Nanobody mutations against a gammaproteobacterial response regulator

The target is a response regulator from Gammaproteobacteria: MSKLLFIDDDAFILRAYQRMLRGTAYQGFYLQQPEQLWQQAYLDSVQIALVDQQMPRISGTELLLQLQHDYPAIQRVLISGDLQLALSQQATVLTLHASLTKPCSKVALLDCLQRLSGGLIANT

The starting binder is a nanobody, numbered sequentially along its chain: QVQLVESGGGLVRTGGSLRLSCAASGSVSSRSGFKWYRQAPGLQREWIATIISDDFTSYASSVEGRFTGSRENEETVYLYLNNLEPEDTAVYYCEVFDFETAEGYWGQGTQVTVSS

Here is the predicted structure of the unmutated complex.
């Protein structure tokens, strides 16, 4: 079962992701307060992190850069209402495995996860 | 090129307080974050605090309510350790991560010993 982490300061968006995963084989973890990331015991088992770009006090690309440093095995997905702007502002050393535009449909989300999980399954 | 130095450790009785500091030499970008870790003998290094700004701090449950971090400037953070317990005995390390360069730097650590 692939374990996913969604980080977004908007609780309504996190609940929407939770509804989109209902009935799927994915297990979702939902973090509304990005400063609490390092408290989370599930980080050792998460396979894909999906992080919103615009959050107070830290950007999604900055948080993903810390994940790349601390948990490099976690696949990194950026979610943004303006992907072009977000990608222009990231550090050049940040490697993203995928990106999604807000608003993110269930189809777009599941297609992205299927692509990345195929890579994870292939790494057996 | 960035060097970190922790200081402020020492021997203290149960219930006592200490202030640790972490000072970076050289330039750290305005977009950087500091973390505090500790390591007791024979155990894995444990994350205890993240300090990015005055409004972005977090603490491990084992120290929440007793430890408080603050950032004085781009190069210096403090960790205030209150109501210390023998279980807090460890070497305390700071790390800085620069969000612009993606470089991480560690200090050498400072020993905290809490006696009963």

All structures and effects here are computed, not measured, and each effect comes from comparing predicted interfaces.

With methionine in place of Thr50 in the binder's CDR2, predicted binding holds steady versus the parent, the starting design. The longer side chain still lies against target Trp38 and also reaches target Gln66, but binder Lys35 and Phe56 lose their contacts with Trp38. Gain and loss appear to cancel, and the parent stays.

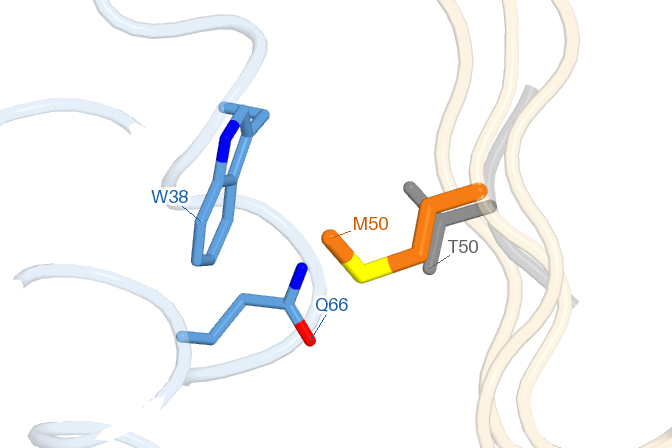
Methionine (orange) in place of binder Thr50 (gray), with target Trp38 and Gln66 (blue). Dashes in these pictures mark polar contacts in a single prediction; a bond that most other predictions lack is treated as absent in the text.

Predicted binding with serine in place of Phe56 in CDR2 is far worse than the parent's. The phenyl ring rests against target Pro34, Glu35, Trp38 and Ile58, and without it the binder cannot be placed reliably. A small polar side chain probably leaves this largely nonpolar patch uncovered.

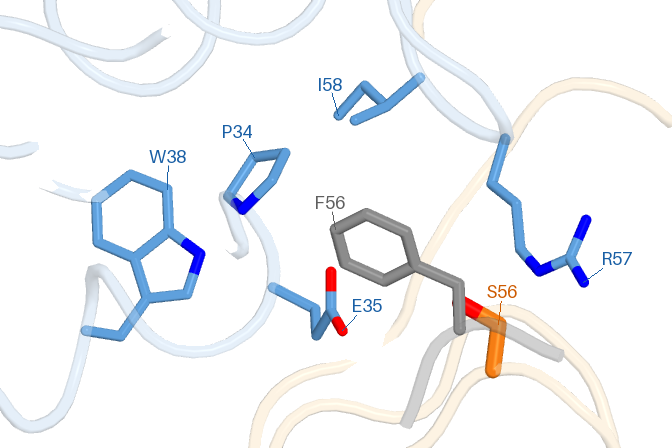
Serine in place of binder Phe56, with target Pro34, Glu35, Trp38 and Ile58.

Asparagine in place of Thr57 in CDR2 is expected to lower affinity. Either residue only grazes target Glu35, so the contacts do not explain the loss.

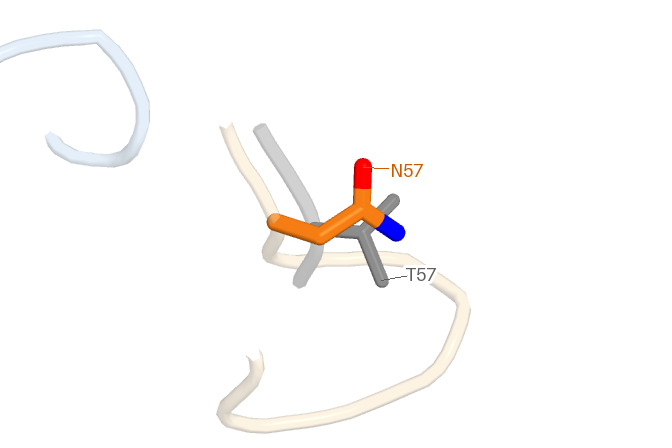
Asparagine in place of binder Thr57, with no target residue near enough to draw.

Introduced together into CDR3, glutamates in place of Phe97 and Phe99 are a large setback for predicted binding. The two rings cover target Glu62, Leu65, Gln66 and His69, while the variant has no dependable pose. It likely suffers from trading nonpolar surface for negative charge near target Glu62 and Asp70.

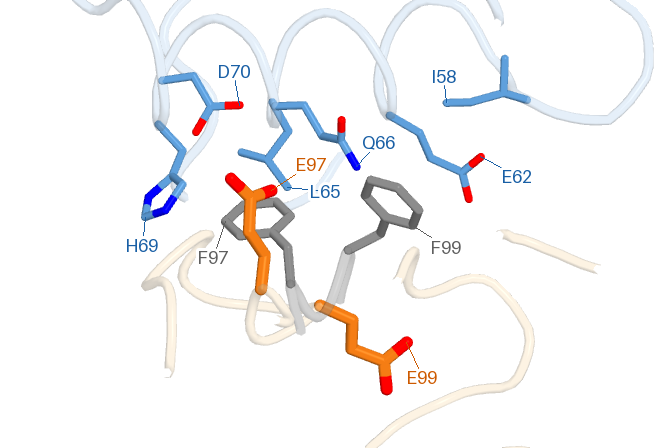
Glutamates in place of binder Phe97 and Phe99, laid onto the parent's pose, with target Glu62, Leu65, Gln66, His69 and Asp70.

For the variant with tryptophan in place of Asp55 in CDR2 and arginine in place of Phe97, predicted affinity falls sharply. In the parent, Asp55 lies against target Arg57 and hydrogen-bonds to it through the backbone, while Phe97 covers target Leu65, Gln66 and His69. The variant's placement is uncertain, and either the added bulk or the new charge could be responsible.

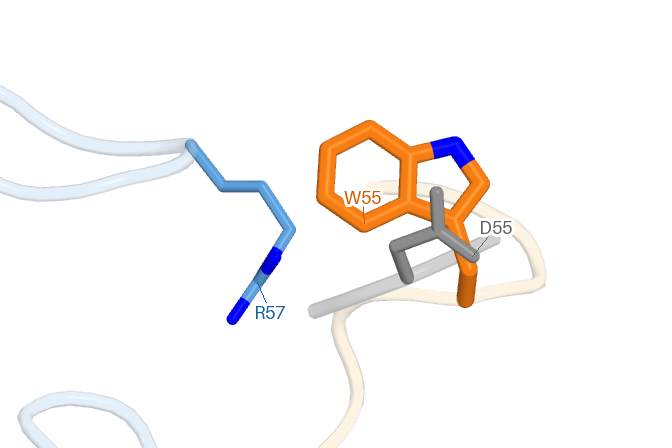
Tryptophan in place of binder Asp55, laid onto the parent's pose, with target Arg57.

The computed effect of alanine in place of Ser58 in CDR2 with proline in place of Glu100 in CDR3 is unfavorable. Alanine lacks the hydroxyl that bonds to the backbone of target Glu35. Glu100 only brushes target Ala91, but proline could constrain the loop. No reliable pose emerges to tell these effects apart.

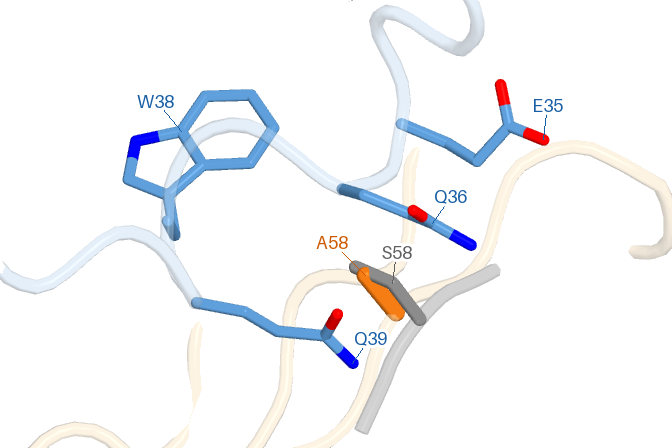
Alanine in place of binder Ser58, with target Glu35, Trp38 and Gln39.

With leucine in place of Arg31 in CDR1 and histidine in place of Phe99, predicted binding stays about level. Leucine gives up a salt bridge with target Glu62 and a hydrogen bond to the backbone of target Arg57. Histidine only skims target Leu65, Ala91 and Val93, and binder Ala102 leaves Leu65. A new hydrogen bond from binder Lys35 to target Gln66 may compensate in part, though the contacts alone would suggest a loss. The parent stays.

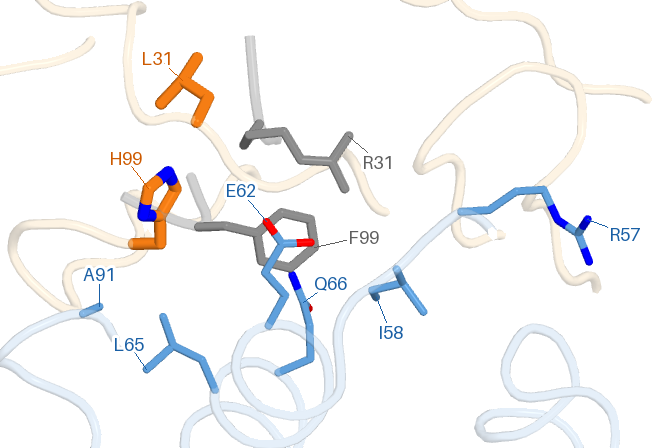
Leucine in place of binder Arg31 and histidine in place of Phe99, with target Arg57, Glu62, Leu65 and Gln66.

Modelled binding with tryptophan in place of Tyr59 in CDR2 and histidine in place of Ala102 in CDR3 is much worse than the parent's. Tyr59 hydrogen-bonds through its backbone to target Gln39, and Ala102 sits against target Leu65 and Val93. Histidine may be too large for that spot, but the variant's pose is unresolved and the tryptophan could also contribute.

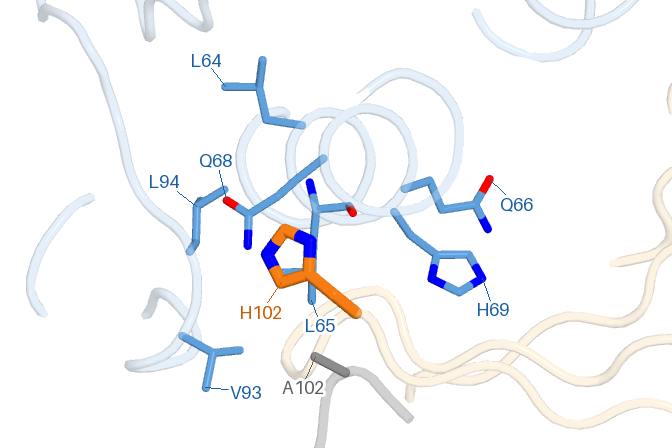
Histidine in place of binder Ala102, laid onto the parent's pose, with target Leu65, His69 and Val93.

Arginine in place of Thr50 with leucine in place of Tyr59 is expected to lower affinity. Arg50 keeps the contact with target Trp38 and adds a hydrogen bond to target Gln66 and a salt bridge with target Asp70, while Leu59 retains the backbone bond to target Gln39. However, binder Lys35 and Phe56 lose contact with Trp38, and binder Trp47 with Gln39. The new polar bonds apparently do not make up for the other changes.

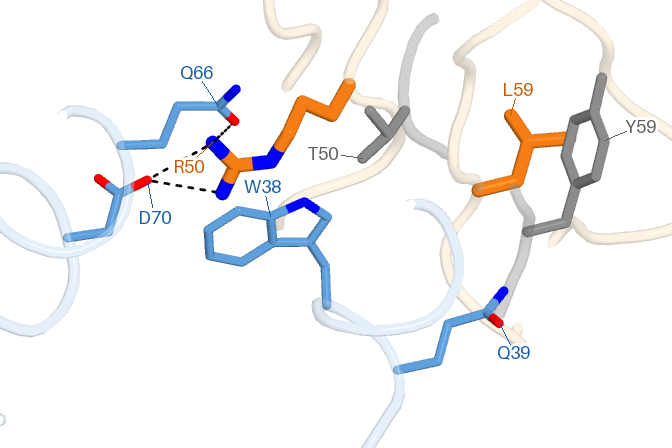
Arginine in place of binder Thr50 and leucine in place of Tyr59, with target Trp38, Gln39, Gln66 and Asp70.

Introduced together, arginine in place of Gly33 in CDR1 and methionine in place of Thr50 are a large improvement in predicted binding. Glycine has no lasting contact, whereas Arg33 hydrogen-bonds to target Gln66 and forms a salt bridge with target Asp70. Met50 lies against target Glu35 and Trp38, and binder Ala102 loses target Val93. Since Met50 alone is neutral, the arginine probably drives the gain, though the two may cooperate. This variant becomes the parent.

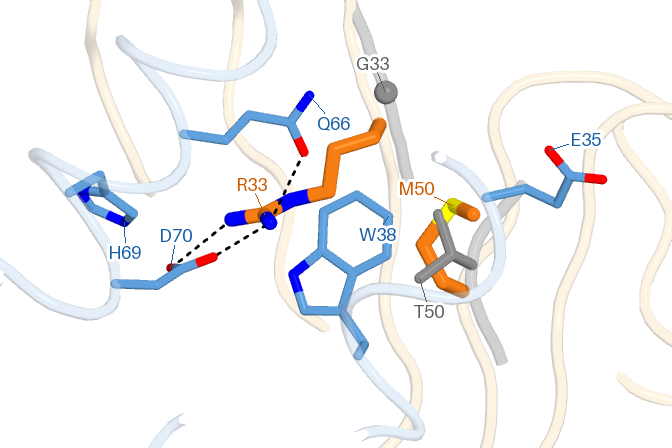
Arginine in place of binder Gly33 and methionine in place of Thr50, with target Glu35, Trp38, Gln66 and Asp70.

For the variant with arginine in place of Lys35 in CDR1 and serine in place of Phe97, predicted affinity falls. Arg35 keeps the charge but loses lysine's contact with target Trp38 and its salt bridge with target Asp70. Serine hardly reaches target His69, where the ring also covered Leu65 and Gln66. Binder Arg33 gains a hydrogen bond to His69, but binder Arg31 loses its bridge to target Glu62. Both mutations plausibly loosen the fit.

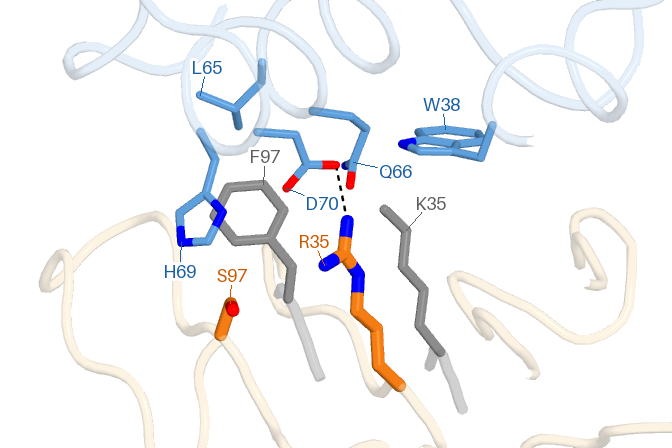
Arginine in place of binder Lys35 and serine in place of Phe97, with target Trp38, Leu65, Gln66, His69 and Asp70.

The computed effect of threonine in place of Arg33 with isoleucine in place of Thr57 is unfavorable. Thr33 still hydrogen-bonds to target Gln66 but cannot form the salt bridge with target Asp70, a likely cost. Ile57 stays marginal to target Glu35. Elsewhere, binder Ile52 meets target Ile58 and binder Asp55 pairs with target Arg57, while binder Tyr59 loses its bond to target Gln39.

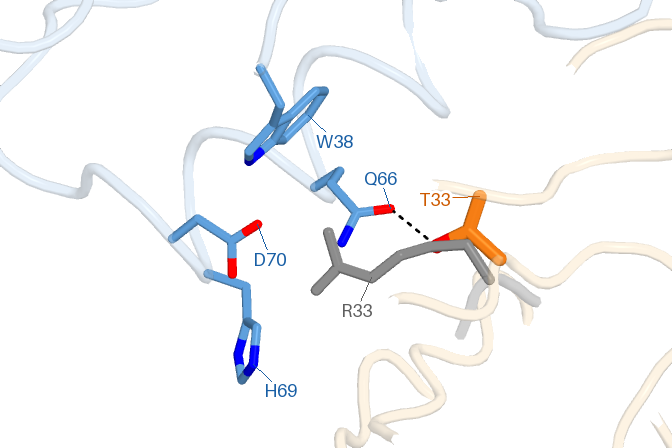
Threonine in place of binder Arg33, with target Gln66, His69 and Asp70.

With isoleucine in place of Arg33 and threonine in place of Met50, predicted binding deteriorates greatly. Ile33 touches target Trp38 but bonds to neither Gln66 nor Asp70, and Thr50 keeps Trp38 while losing target Glu35. Threonine and methionine were interchangeable in the starting design, so the missing arginine is the likelier cause.

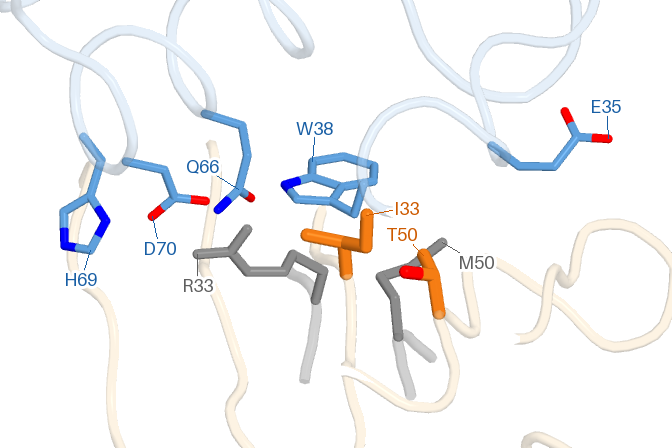
Isoleucine in place of binder Arg33 and threonine in place of Met50, with target Glu35, Trp38, Gln66 and Asp70.

Predicted binding with alanine in place of Gly104 in CDR3 is better than the parent's. Both residues make only glancing contact with target His69, but binder Ala102 regains target Val93 and binder Ser58 settles against target Gln39. The effect may be indirect, with alanine restricting a flexible backbone. This variant becomes the parent.

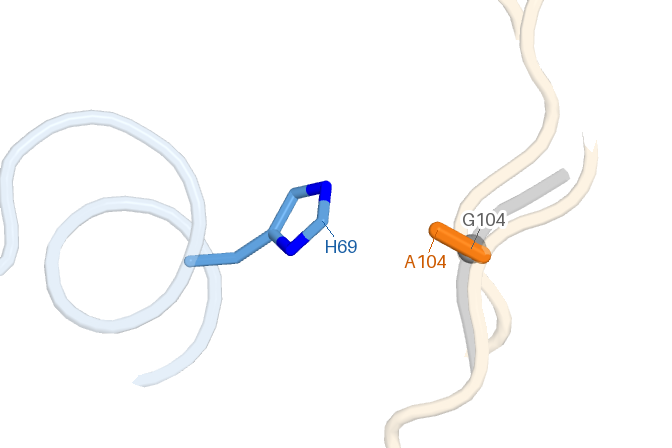
Alanine in place of binder Gly104, with target His69.

Arginine in place of Ser58 with asparagine in place of Tyr59 is expected to lower affinity greatly. In the parent, these residues hydrogen-bond to the backbone of target Glu35 and to target Gln39, respectively. The variant finds no convincing pose, perhaps because arginine does not fit where serine sits so close to the target backbone.

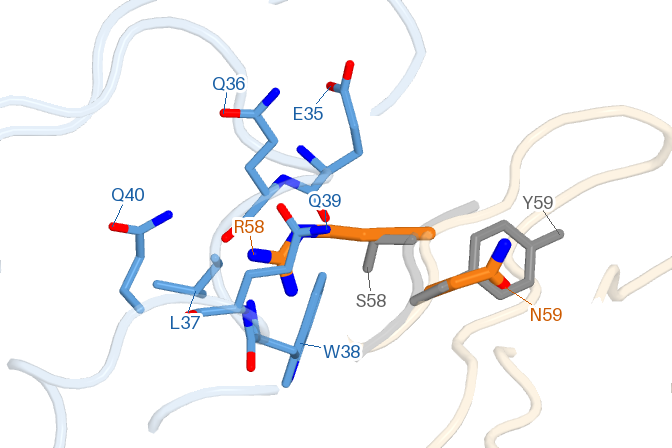
Arginine in place of binder Ser58 and asparagine in place of Tyr59, laid onto the parent's pose, with target Glu35, Trp38 and Gln39.

Introduced together, arginine in place of Thr57 and leucine in place of Phe97 are an improvement in predicted binding. The binder's new Arg57 only grazes target Glu35, though their opposite charges may help. Leu97 keeps a nonpolar side chain against target Gln66 and His69, and binder Phe99 takes over the contact with target Leu65. Neither mutation can be credited alone, and both pass into the new parent.

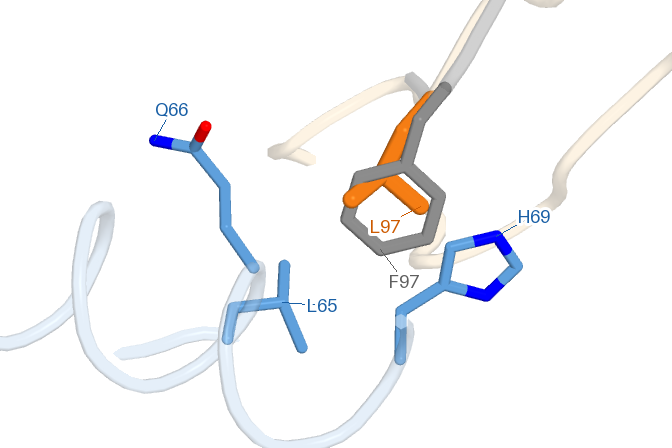
Leucine in place of binder Phe97, with target Leu65, Gln66 and His69.

For the variant with glutamate in place of Arg31 and serine in place of Arg33, predicted affinity drops steeply. Glu31 puts a negative charge beside target Glu62, and Ser33 keeps the hydrogen bond to target Gln66 but not the bridge to Asp70. Binder contacts with target Glu35, Trp38 and Gln39 also thin out, while others form at Gln66 and His69. Losing both salt bridges and adding repulsion probably accounts for much of the drop.

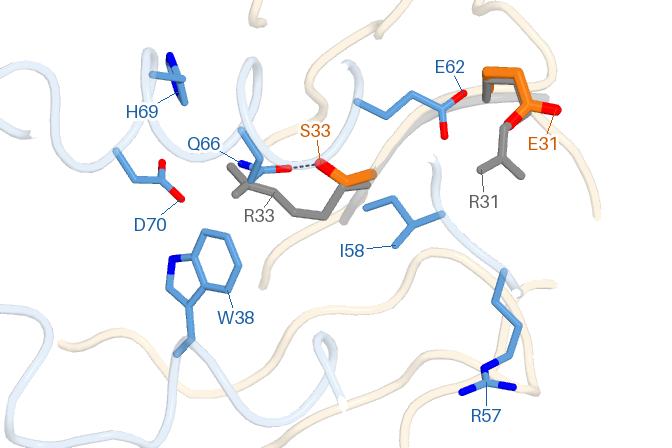
Glutamate in place of binder Arg31 and serine in place of Arg33, with target Arg57, Glu62, Gln66 and Asp70.

The computed effect of aspartate in place of Tyr59 with isoleucine in place of Phe99 is unfavorable. Asp59 preserves the backbone bond to target Gln39. Ile99 still meets target Glu62 and Gln66 but misses Leu65, and binder Met50 loses target Glu35. Reduced packing may be the cause, or the added negative charge near an acidic surface.

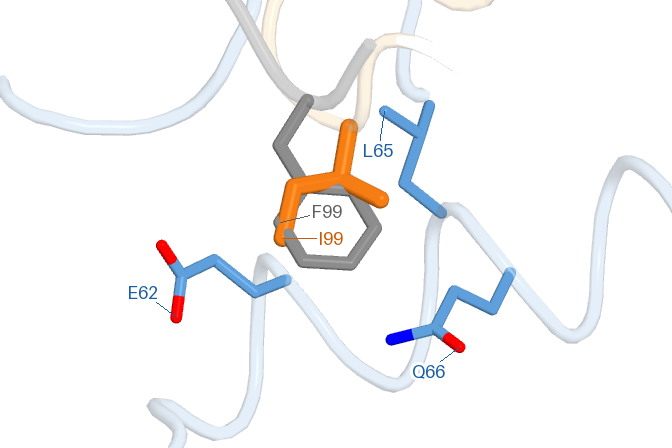
Isoleucine in place of binder Phe99, with target Glu62, Leu65 and Gln66.

With tyrosine in place of Arg31 and leucine in place of Met50, predicted binding deteriorates greatly. Tyr31 hardly contacts target Glu62 and loses the bond to the backbone of target Arg57, while Leu50 keeps target Trp38 but not Glu35. Binder Asp55 gains contact with target Arg57, but binder Lys35, Ser58 and Ala102 lose their packing against target Trp38, Gln39 and Leu65, respectively. An earlier variant tolerates losing Arg31, so these wider losses may matter as much as the salt bridge.

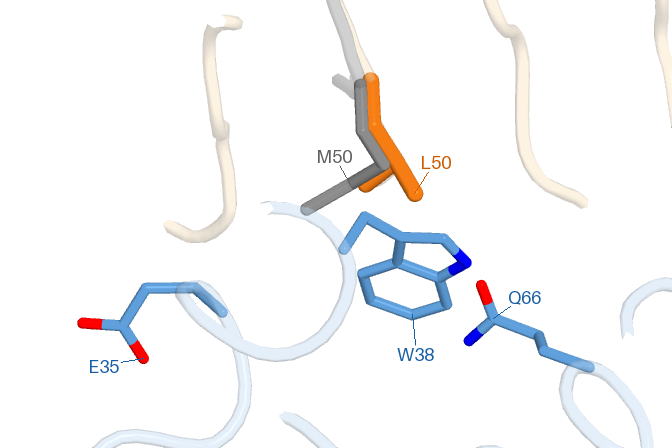
Leucine in place of binder Met50, with target Glu35, Trp38 and Gln66.

The best design overall carries Arg33, Met50, Arg57, Leu97 and Ala104. It is predicted to bind far better than the starting design, and its interface is modelled with confidence: QVQLVESGGGLVRTGGSLRLSCAASGSVSSRSRFKWYRQAPGLQREWIAMIISDDFRSYASSVEGRFTGSRENEETVYLYLNNLEPEDTAVYYCEVLDFETAEAYWGQGTQVTVSS

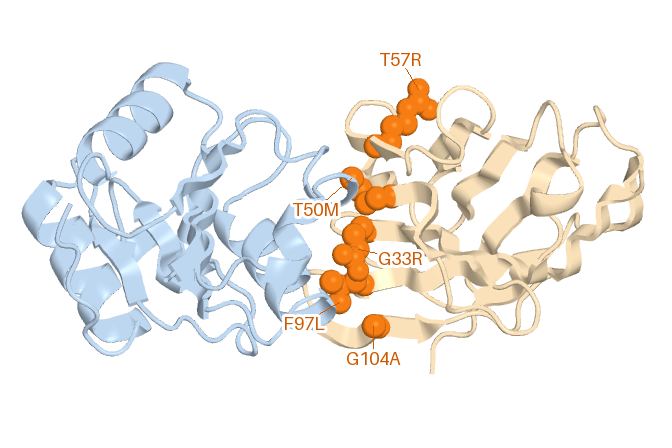
The final complex, with the target pale blue, the binder pale orange and the mutated side chains as orange spheres.

The predictions favor positive charge in CDR1, facing the target's acidic helix. The clearest case is binder Arg33, which engages target Gln66 and Asp70. Binder Lys35 also pairs with Asp70, and binder Arg31 with target Glu62, although Arg31 appears less essential.

They also favor nonpolar cover on two patches. Around target Pro34, Glu35, Trp38 and Ile58, this comes from binder Phe56, framework Trp47 and Met50. Over target Leu65, Gln66, His69 and Val93, it comes from binder Leu97, Phe99 and the small Ala102. At the binder's edges, they favor keeping Asp55, Ser58 and Tyr59 for their hydrogen bonds, and alanine over glycine at position 104.

The predictions argue against shrinking binder Phe56, replacing Arg33, or adding acidic side chains near target Glu62 and Asp70. Charged or small polar residues at binder position 97 and larger ones at 58 or 102 also look unfavorable, though these appear only alongside other mutations.